Target, chorismate lyase from Aliikangiella: MNPQILALLCDRGSLTGRFKQVMGATPRLTKLSQGMQFVSPLERRVLGIRPRQMALVREIKMGKGEQNWLFARTVVPLRTLTGVARRISMLNDTPIGKILFGRHGAARSSMHVELTLDYPRSVAQFDLPTDQLLWQRRSIFEFDSGPLMVREVFLPDCPIYES

Starting design, a 77-residue minibinder: MSLEELLGRVTITLTDLPGDRVTAHLRIRDDAGRVLETLDLHFTLRAERSEAAEIAFSERIAARIIAEAEAVLRAHA

Predicted starting complex, target first:
Amino acid sequence: MNPQILALLCDRGSLTGRFKQVMGATPRLTKLSQGMQFVSPLERRVLGIRPRQMALVREIKMGKGEQNWLFARTVVPLRTLTGVARRISMLNDTPIGKILFGRHGAARSSMHVELTLDYPRSVAQFDLPTDQLLWQRRSIFEFDSGPLMVREVFLPDCPIYES
Amino acid sequence: MSLEELLGRVTITLTDLPGDRVTAHLRIRDDAGRVLETLDLHFTLRAERSEAAEIAFSERIAARIIAEAEAVLRAHA
Repeated sequence: MNPQILALLCDRGSLTGRFKQVMGATPRLTKLSQGMQFVSPLERRVLGIRPRQMALVREIKMGKGEQNWLFARTVVPLRTLTGVARRISMLNDTPIGKILFGRHGAARSSMHVELTLDYPRSVAQFDLPTDQLLWQRRSIFEFDSGPLMVREVFLPDCPIYES
Repeated sequence: MSLEELLGRVTITLTDLPGDRVTAHLRIRDDAGRVLETLDLHFTLRAERSEAAEIAFSERIAARIIAEAEAVLRAHA
């Protein structure tokens, strides 16, 4: 693994911008799902969501050609879905980074980076080997209306795994 | 030890603080998954914000994490 890959994982800015800078191409975004869902115990605890409350969940993938580079899951508590953050519910194939890092965006308060098996169940759709460790970032963004969480799973075809 | 092996033993949490400050909280583990050490590293972006400055900042953070994790693992070898 190249030392610059850890710098990419630790970057405070848009991953789309870093993929362009490091890989020479902007990846294509595909929306996988978006809607109101019950969320995981971790997501509830960190975001202050009660067990019987739903949240807006948006899942996307990013990649180039036949390669899948990134899976991202965004969890937005209902109380956060107002003001600037309400625009997240209206996204289709636009990266959420346009809202998060835009002129009236949010501050990232924390980011957790780990090589782990503990990623969203939806990652199973990418036909991974059993017990595949993947890099995951888990970020909290703070809007005036409240927090949201973005989980980013770097899929095996992502160039960050190349020696 | 390869960089991949070293980083597989480290959990990183970055906390953004006012004034372009970042604290990197590291948890460094042995082969069995036991925590050997925890470290807090402190950084400040002192240049005017730009894409280039953020890239250089992230490179500085990454280099420091690698050096500190390497030192801990060497001390417990």

The site has a strand side and a helical side. The binder's first strand pairs with the target strand running from R108 to L115, while its helices rest on target M1, P3, L6, A7, R18 and Q21. Between them lie target C10 and the charged loop residues D11 and R12. All structures and outcomes here come from computation, and no affinity has been measured.

## Round 1

The binder takes E to D at position 4, G to E at 8, L to F at 45 and E to A at 54, a predicted loss for binding. D4 and E8 gain contacts with target M1 and L115, but A54 cannot keep the salt bridge to target R12. Binder D20 and F57 also leave R12, although D16 reaches it. The lost charge at 54 is a plausible cause, and the starting design stays.

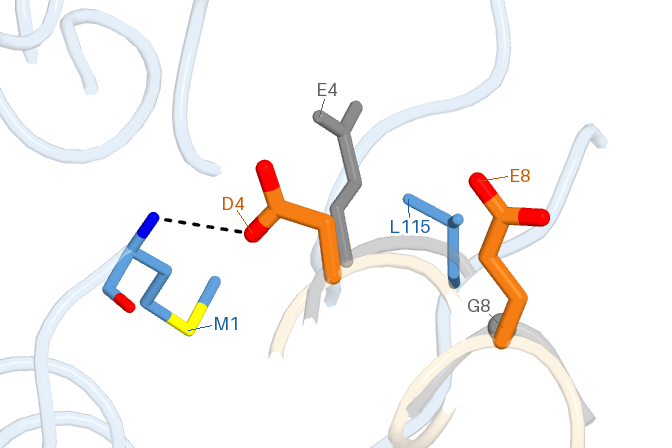
E to D at 4 and G to E at 8 near target M1 and L115, with old side chains gray, new ones orange and target residues blue. Here and below, any dashes link polar atoms that lie close in one sampled model; a bond that most other predictions lack is treated as absent in the text.

## Round 2

If T to A were made at position 11, predicted binding would be greatly improved. This first-strand threonine only grazes target H112, V113 and E114, whereas alanine packs against E114. Binder I12 gains a backbone hydrogen bond to H112, and binder R29 a salt bridge to E114. The smaller, unbranched side chain probably lets the strands settle together. This variant becomes the working design.

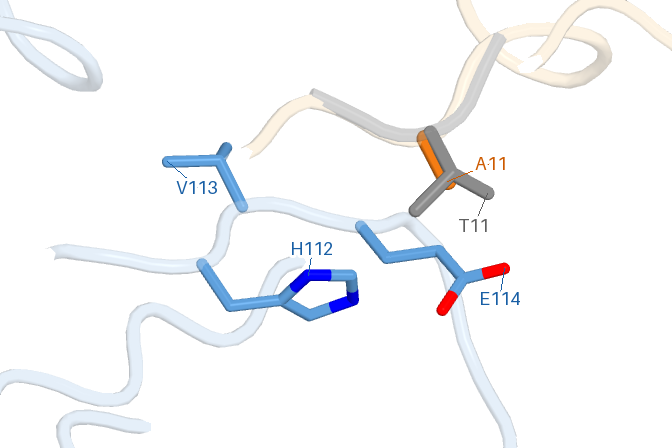
T to A at 11 beside target H112, V113 and E114.

## Round 3

With I to T at position 12, L to G at 14, L to M at 45 and S to T at 58, binding is expected to fall far below that of the working design. The binder adopts a different pose, losing the backbone bonds from positions 12 and 14 to target V113 and M111. Glycine also removes the side chain that covered target C10, and its flexibility may weaken the strand. The changes are dropped.

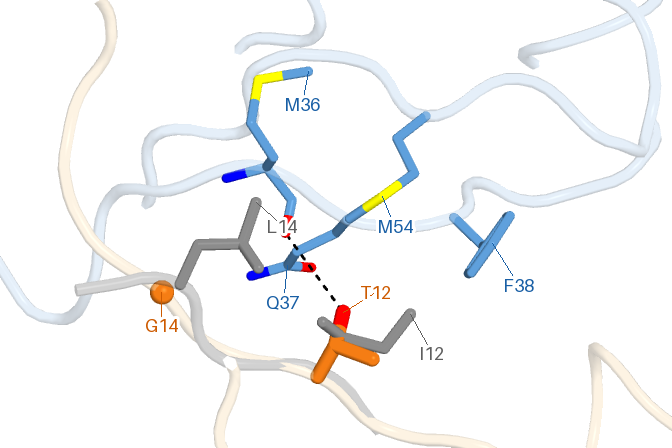
I to T at 12 and L to G at 14, with the old binder laid onto the new pose near target M36, Q37, F38 and M54.

## Round 4

The predicted effect of L to R at position 3, I to A at 55 and S to N at 58 is negative. In the second helix, A55 is too short to pack on target R18 and Q21, and N58 trades packing on target A7 and D11 for a hydrogen bond to R12. R3 moves from target N2 and P3 to M1. Lost helix packing may explain the result, and the set is discarded.

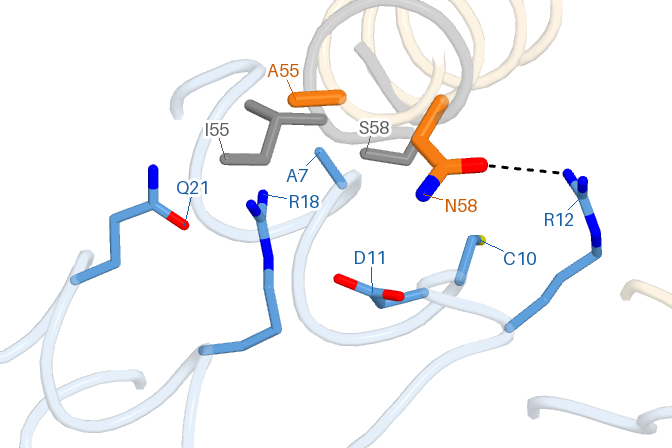
S to N at 58 and I to A at 55 near target A7, D11, R12, R18 and Q21.

## Round 5

The set T to Q at position 44, A to G at 47 and E to R at 70 roughly matches the working design in predicted binding. None of these positions holds a steady contact with the target before or after, which fits the result. The working design stays.

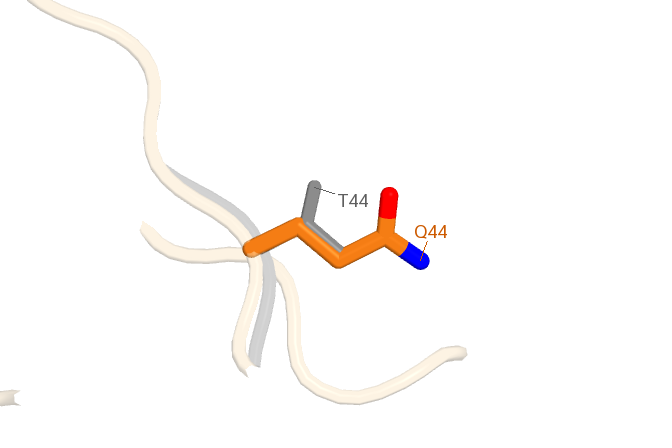
T to Q at 44, with no target residue close enough to draw.

## Round 6

A to G at position 62 amounts to a predicted loss for binding. The alanine's methyl group packs on target L6 and A7, while glycine only brushes L6, and binder I66 loses target P3. Removing the methyl probably leaves a gap between the helices, and glycine may also loosen the binder's helix. Alanine is retained.

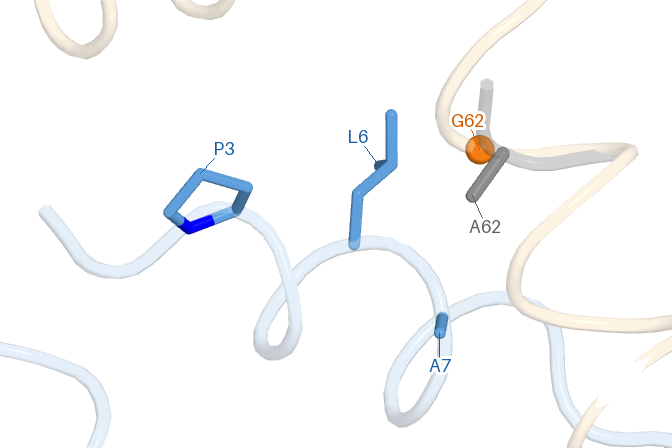
A to G at 62 facing target P3, L6 and A7.

## Round 7

If L to E at position 7, R to E at 49, I to M at 55 and I to R at 65 were made, predicted binding would be severely compromised. No reliable pose emerges, so the new contacts are unknown. Binder L7 lay against target M1, L6 and W135, and I65 against L6. Charges probably suit that nonpolar patch poorly, and the set is discarded.

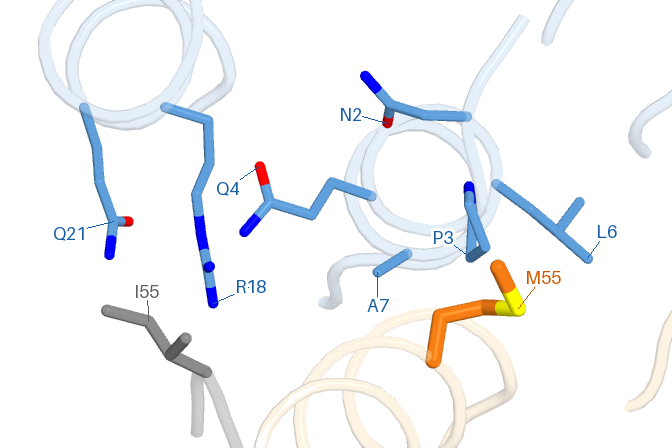
I to M at 55, laid onto the earlier pose, with target residues including L6, A7, R18 and Q21.

## Round 8

Given D to T at position 16, I to Q at 55 and I to V at 65, binding is expected to increase. T16 gives up a salt bridge to target R108 but hydrogen-bonds to its backbone, and packs on target S109 while keeping the strand pairing. Q55 still packs on target R18 and adds a hydrogen bond to Q21, and V65 still covers target L6. Neutral polar groups seem to suit these edges, though no change is isolated. All three are carried forward.

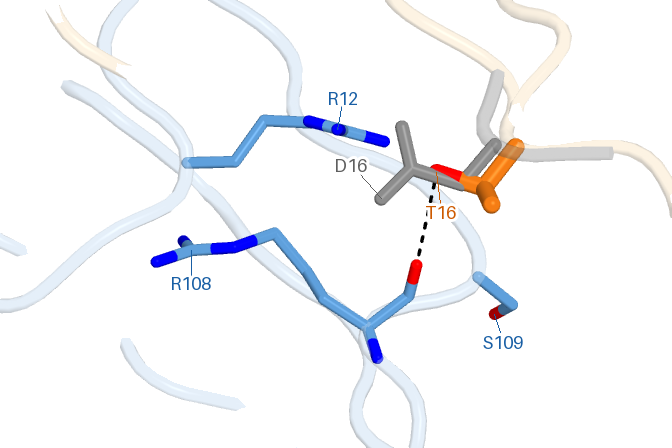
D to T at 16 near target R12, R108 and S109.

## Round 9

The predicted effect of A to R at position 32, H to P at 42 and R to P at 49 is neutral. Positions 32 and 42 have no steady target contact. P49 removes a positive charge close to target R12 without evident benefit, suggesting that the repulsion is minor. The changes are not kept.

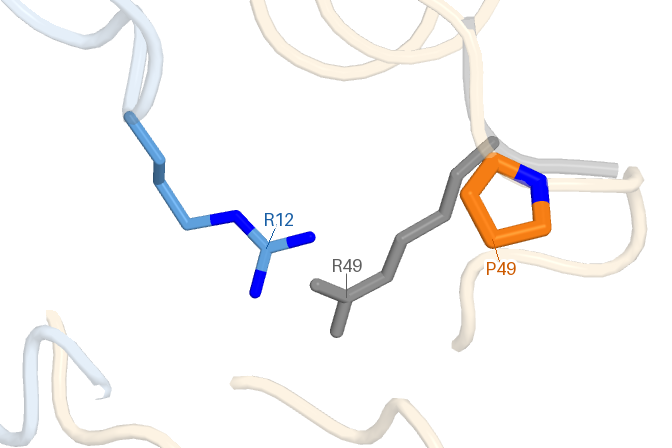
R to P at 49 near target R12.

## Round 10

The set I to F at position 28, A to D at 56, F to L at 57 and S to A at 58 outperforms the working design in predicted binding. F28 and D56 make no steady target contact, and L57 largely withdraws from target R12. A58 loses a hydrogen bond to the backbone of target A7 but still packs on A7 and D11.

Elsewhere, binder T16 hydrogen-bonds to R12, E54 packs on it, and I61 reaches target C10, while binder L3 and L7 lose some packing. The gain may reflect a better fit around the target loop. All four changes enter the working design.

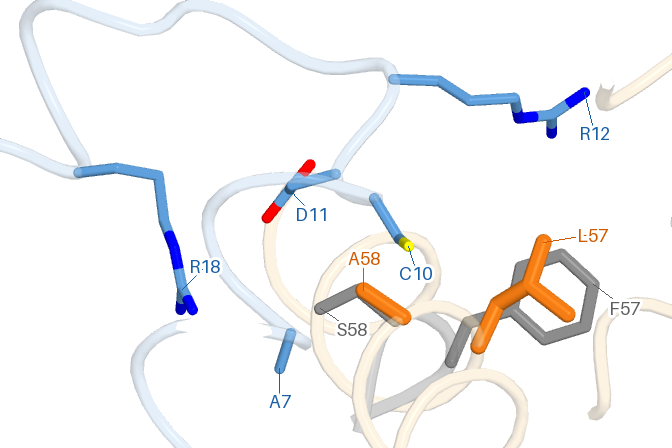
S to A at 58 and F to L at 57 near target A7, C10, D11, R12 and R18.

## Round 11

Taken together, L to F at position 45, E to D at 54, A to S at 58 and E to A at 59 make little predicted difference to binding. The shorter D54 loses the salt bridge and packing with target R12, but binder F45 and L57 now pack there. S58 hydrogen-bonds to target R18 and the backbone of A7. These gains may offset the loss, so the salt bridge appears replaceable. The working design stays.

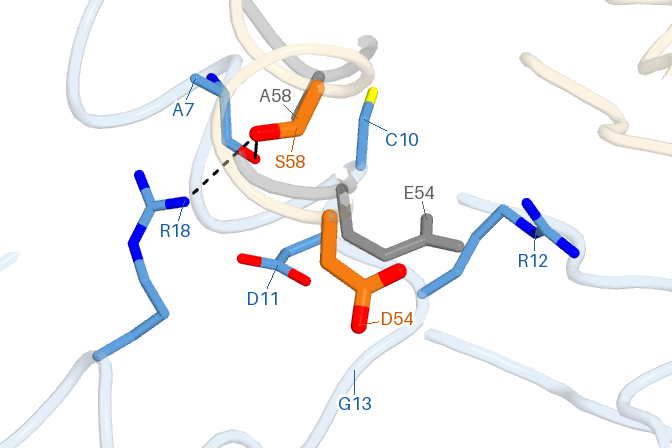
A to S at 58 and E to D at 54 near target A7, D11, R12 and R18.

## Round 12

If G to R at position 8, L to K at 14 and A to Q at 62 were made, predicted binding would be much weaker. The pose shifts. K14 keeps its backbone pairing with target M111 but no longer packs on C10 and R12, and Q62 moves off target A7 toward M1 and N2. R8 gains target L115, while binder T16 loses its bonds to R12 and R108. Long polar side chains probably fit poorly at 14 and 62, and the set is dropped.

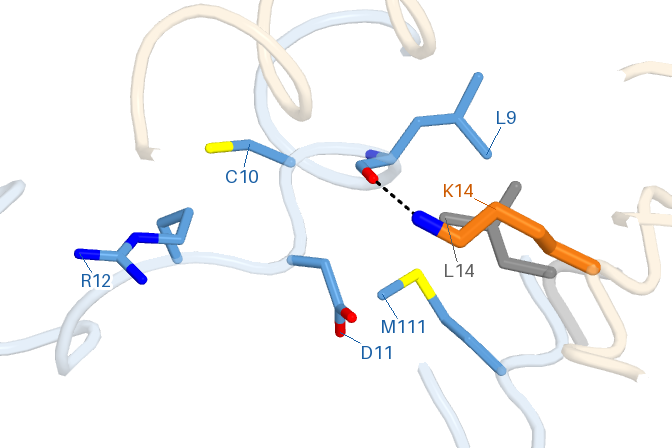
L to K at 14 near target L9, C10, R12 and M111.

## Round 13

With E to L at position 4, E to R at 54 and V to Q at 65, binding is expected to decrease sharply. The complex cannot be modelled with confidence. Judging from the previous pose, R54 would bring a positive charge up to target R12, and Q65 would set an amide against the nonpolar target L6. Either could contribute, and the changes are not kept.

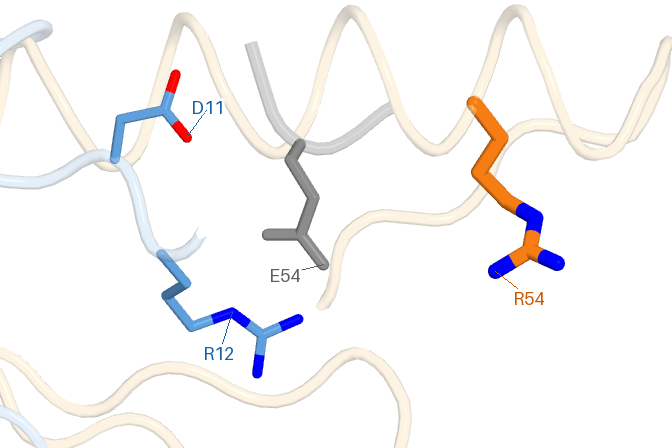
E to R at 54, laid onto the earlier pose beside target D11 and R12.

## Round 14

The predicted effect of L to F at position 7, E to N at 51, E to K at 54 and V to S at 65 is strongly negative. F7 adds packing on target L6, but S65 nearly loses that residue. K54 loses target R12 and only skims D11, G13 and F101, while N51 gives up a faint contact with target S14. Positions 54 and 65 are again the likely causes, without being separated. The working design stays.

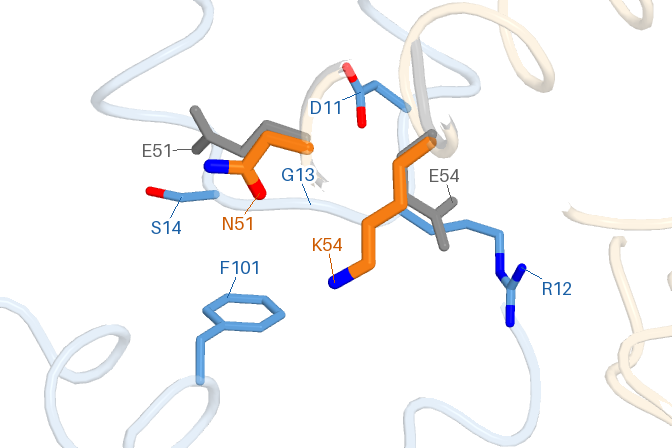
E to K at 54 and E to N at 51 near target D11, R12, G13, S14 and F101.

## Round 15

The set A to V at position 11, Q to E at 55, V to E at 65 and I to H at 66 falls far short of the working design in predicted binding. No dependable pose is found. Valine restores a branched side chain beside target E114, and E55 adds charge near target R18 and Q21. E65 and H66 replace hydrophobic residues covering target P3 and L6, a likely cost. The set is discarded.

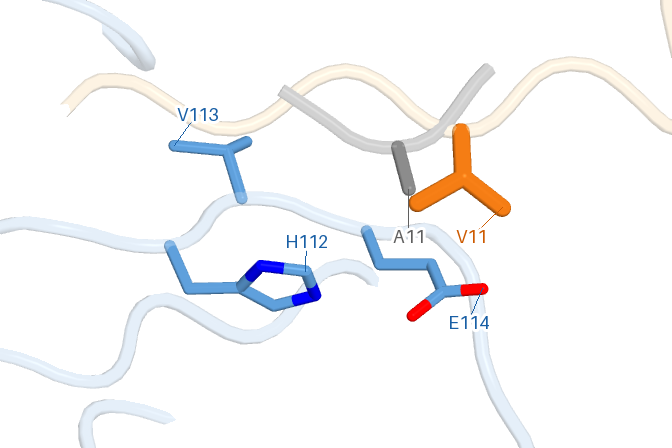
A to V at 11, laid onto the earlier pose beside target H112, V113 and E114.

## Round 16

Combining L to K at position 7, A to T at 11 and E to R at 59 is a predicted loss for binding. K7 loses its packing on target M1, and position 59 remains marginal. T11 packs on target H112 as well as E114, so added contact does not guarantee a gain. The result agrees with the preference for alanine in round 2, although K7 may share the cost. The changes are dropped.

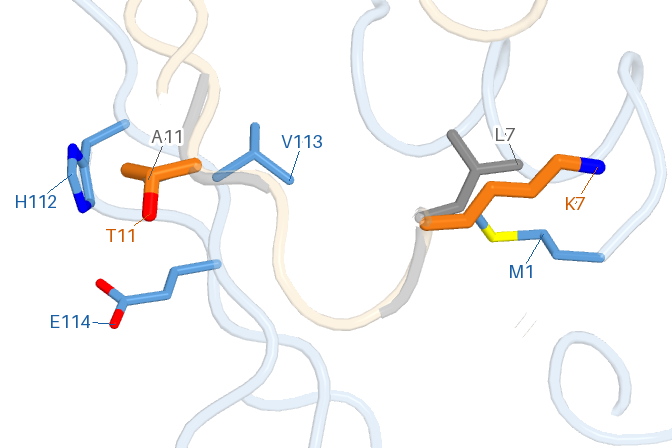
A to T at 11 and L to K at 7 near target M1, H112, V113 and E114.

## Round 17

If V to T at position 10, A to Q at 58 and E to D at 59 were made, predicted binding would be heavily compromised. T10 and D59 touch the target only lightly, as their predecessors did. Q58 keeps target D11 but loses A7, while binder E54 stops packing on target R12 and I61 leaves C10. Glutamine is probably too large to let the helix sit close. The working design stays.

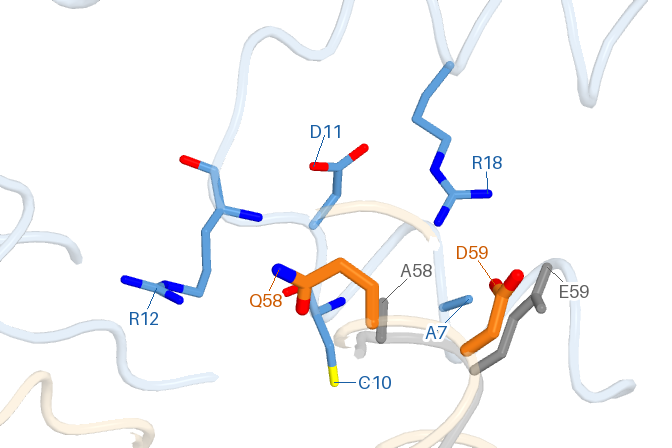
A to Q at 58 and E to D at 59 near target A7, C10, D11, R12 and R18.

## The final design

The best design carries the changes from rounds 2, 8 and 10. Its modelled interface is confident, and its predicted binding is far better than at the start.

Final sequence: MSLEELLGRVAITLTTLPGDRVTAHLRFRDDAGRVLETLDLHFTLRAERSEAAEQDLAERIAARVIAEAEAVLRAHA

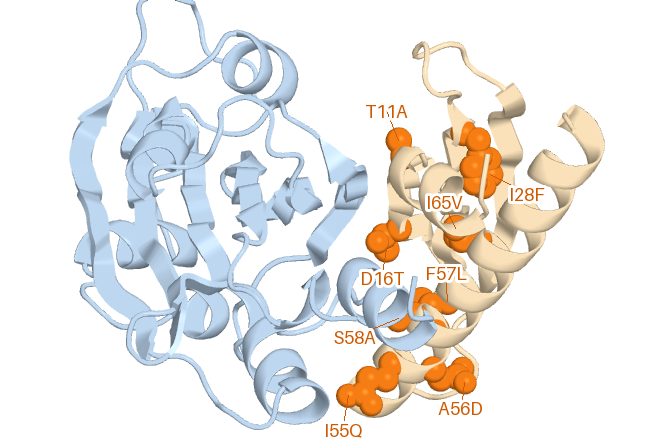
The final complex, with the target pale blue, the binder pale orange and side chains that differ from the start as orange spheres.

## What the target favors

The predictions favor a binder strand whose positions 12, 14 and 16 pair with target V113, M111 and S109. Along it, they favor alanine at 11 beside target E114, leucine at 14 over target C10, and threonine at 16 near target R12 and R108.

On the second helix, they favor an acidic residue at 54 near target R12, and glutamine at 55 against target R18 and Q21. Position 58 suits alanine or serine, and 62 suits alanine. Hydrophobic residues at binder positions 7, 61, 65 and 66 cover target M1, C10, L6 and P3.

The predictions disfavor branching at 11, glycine or lysine at 14, positive charge at 54, larger residues at 58, glycine or glutamine at 62, and polar or charged residues at 7 and 65. Only alanine at 11 and glycine at 62 are tested alone, so the other preferences are inferences from grouped changes.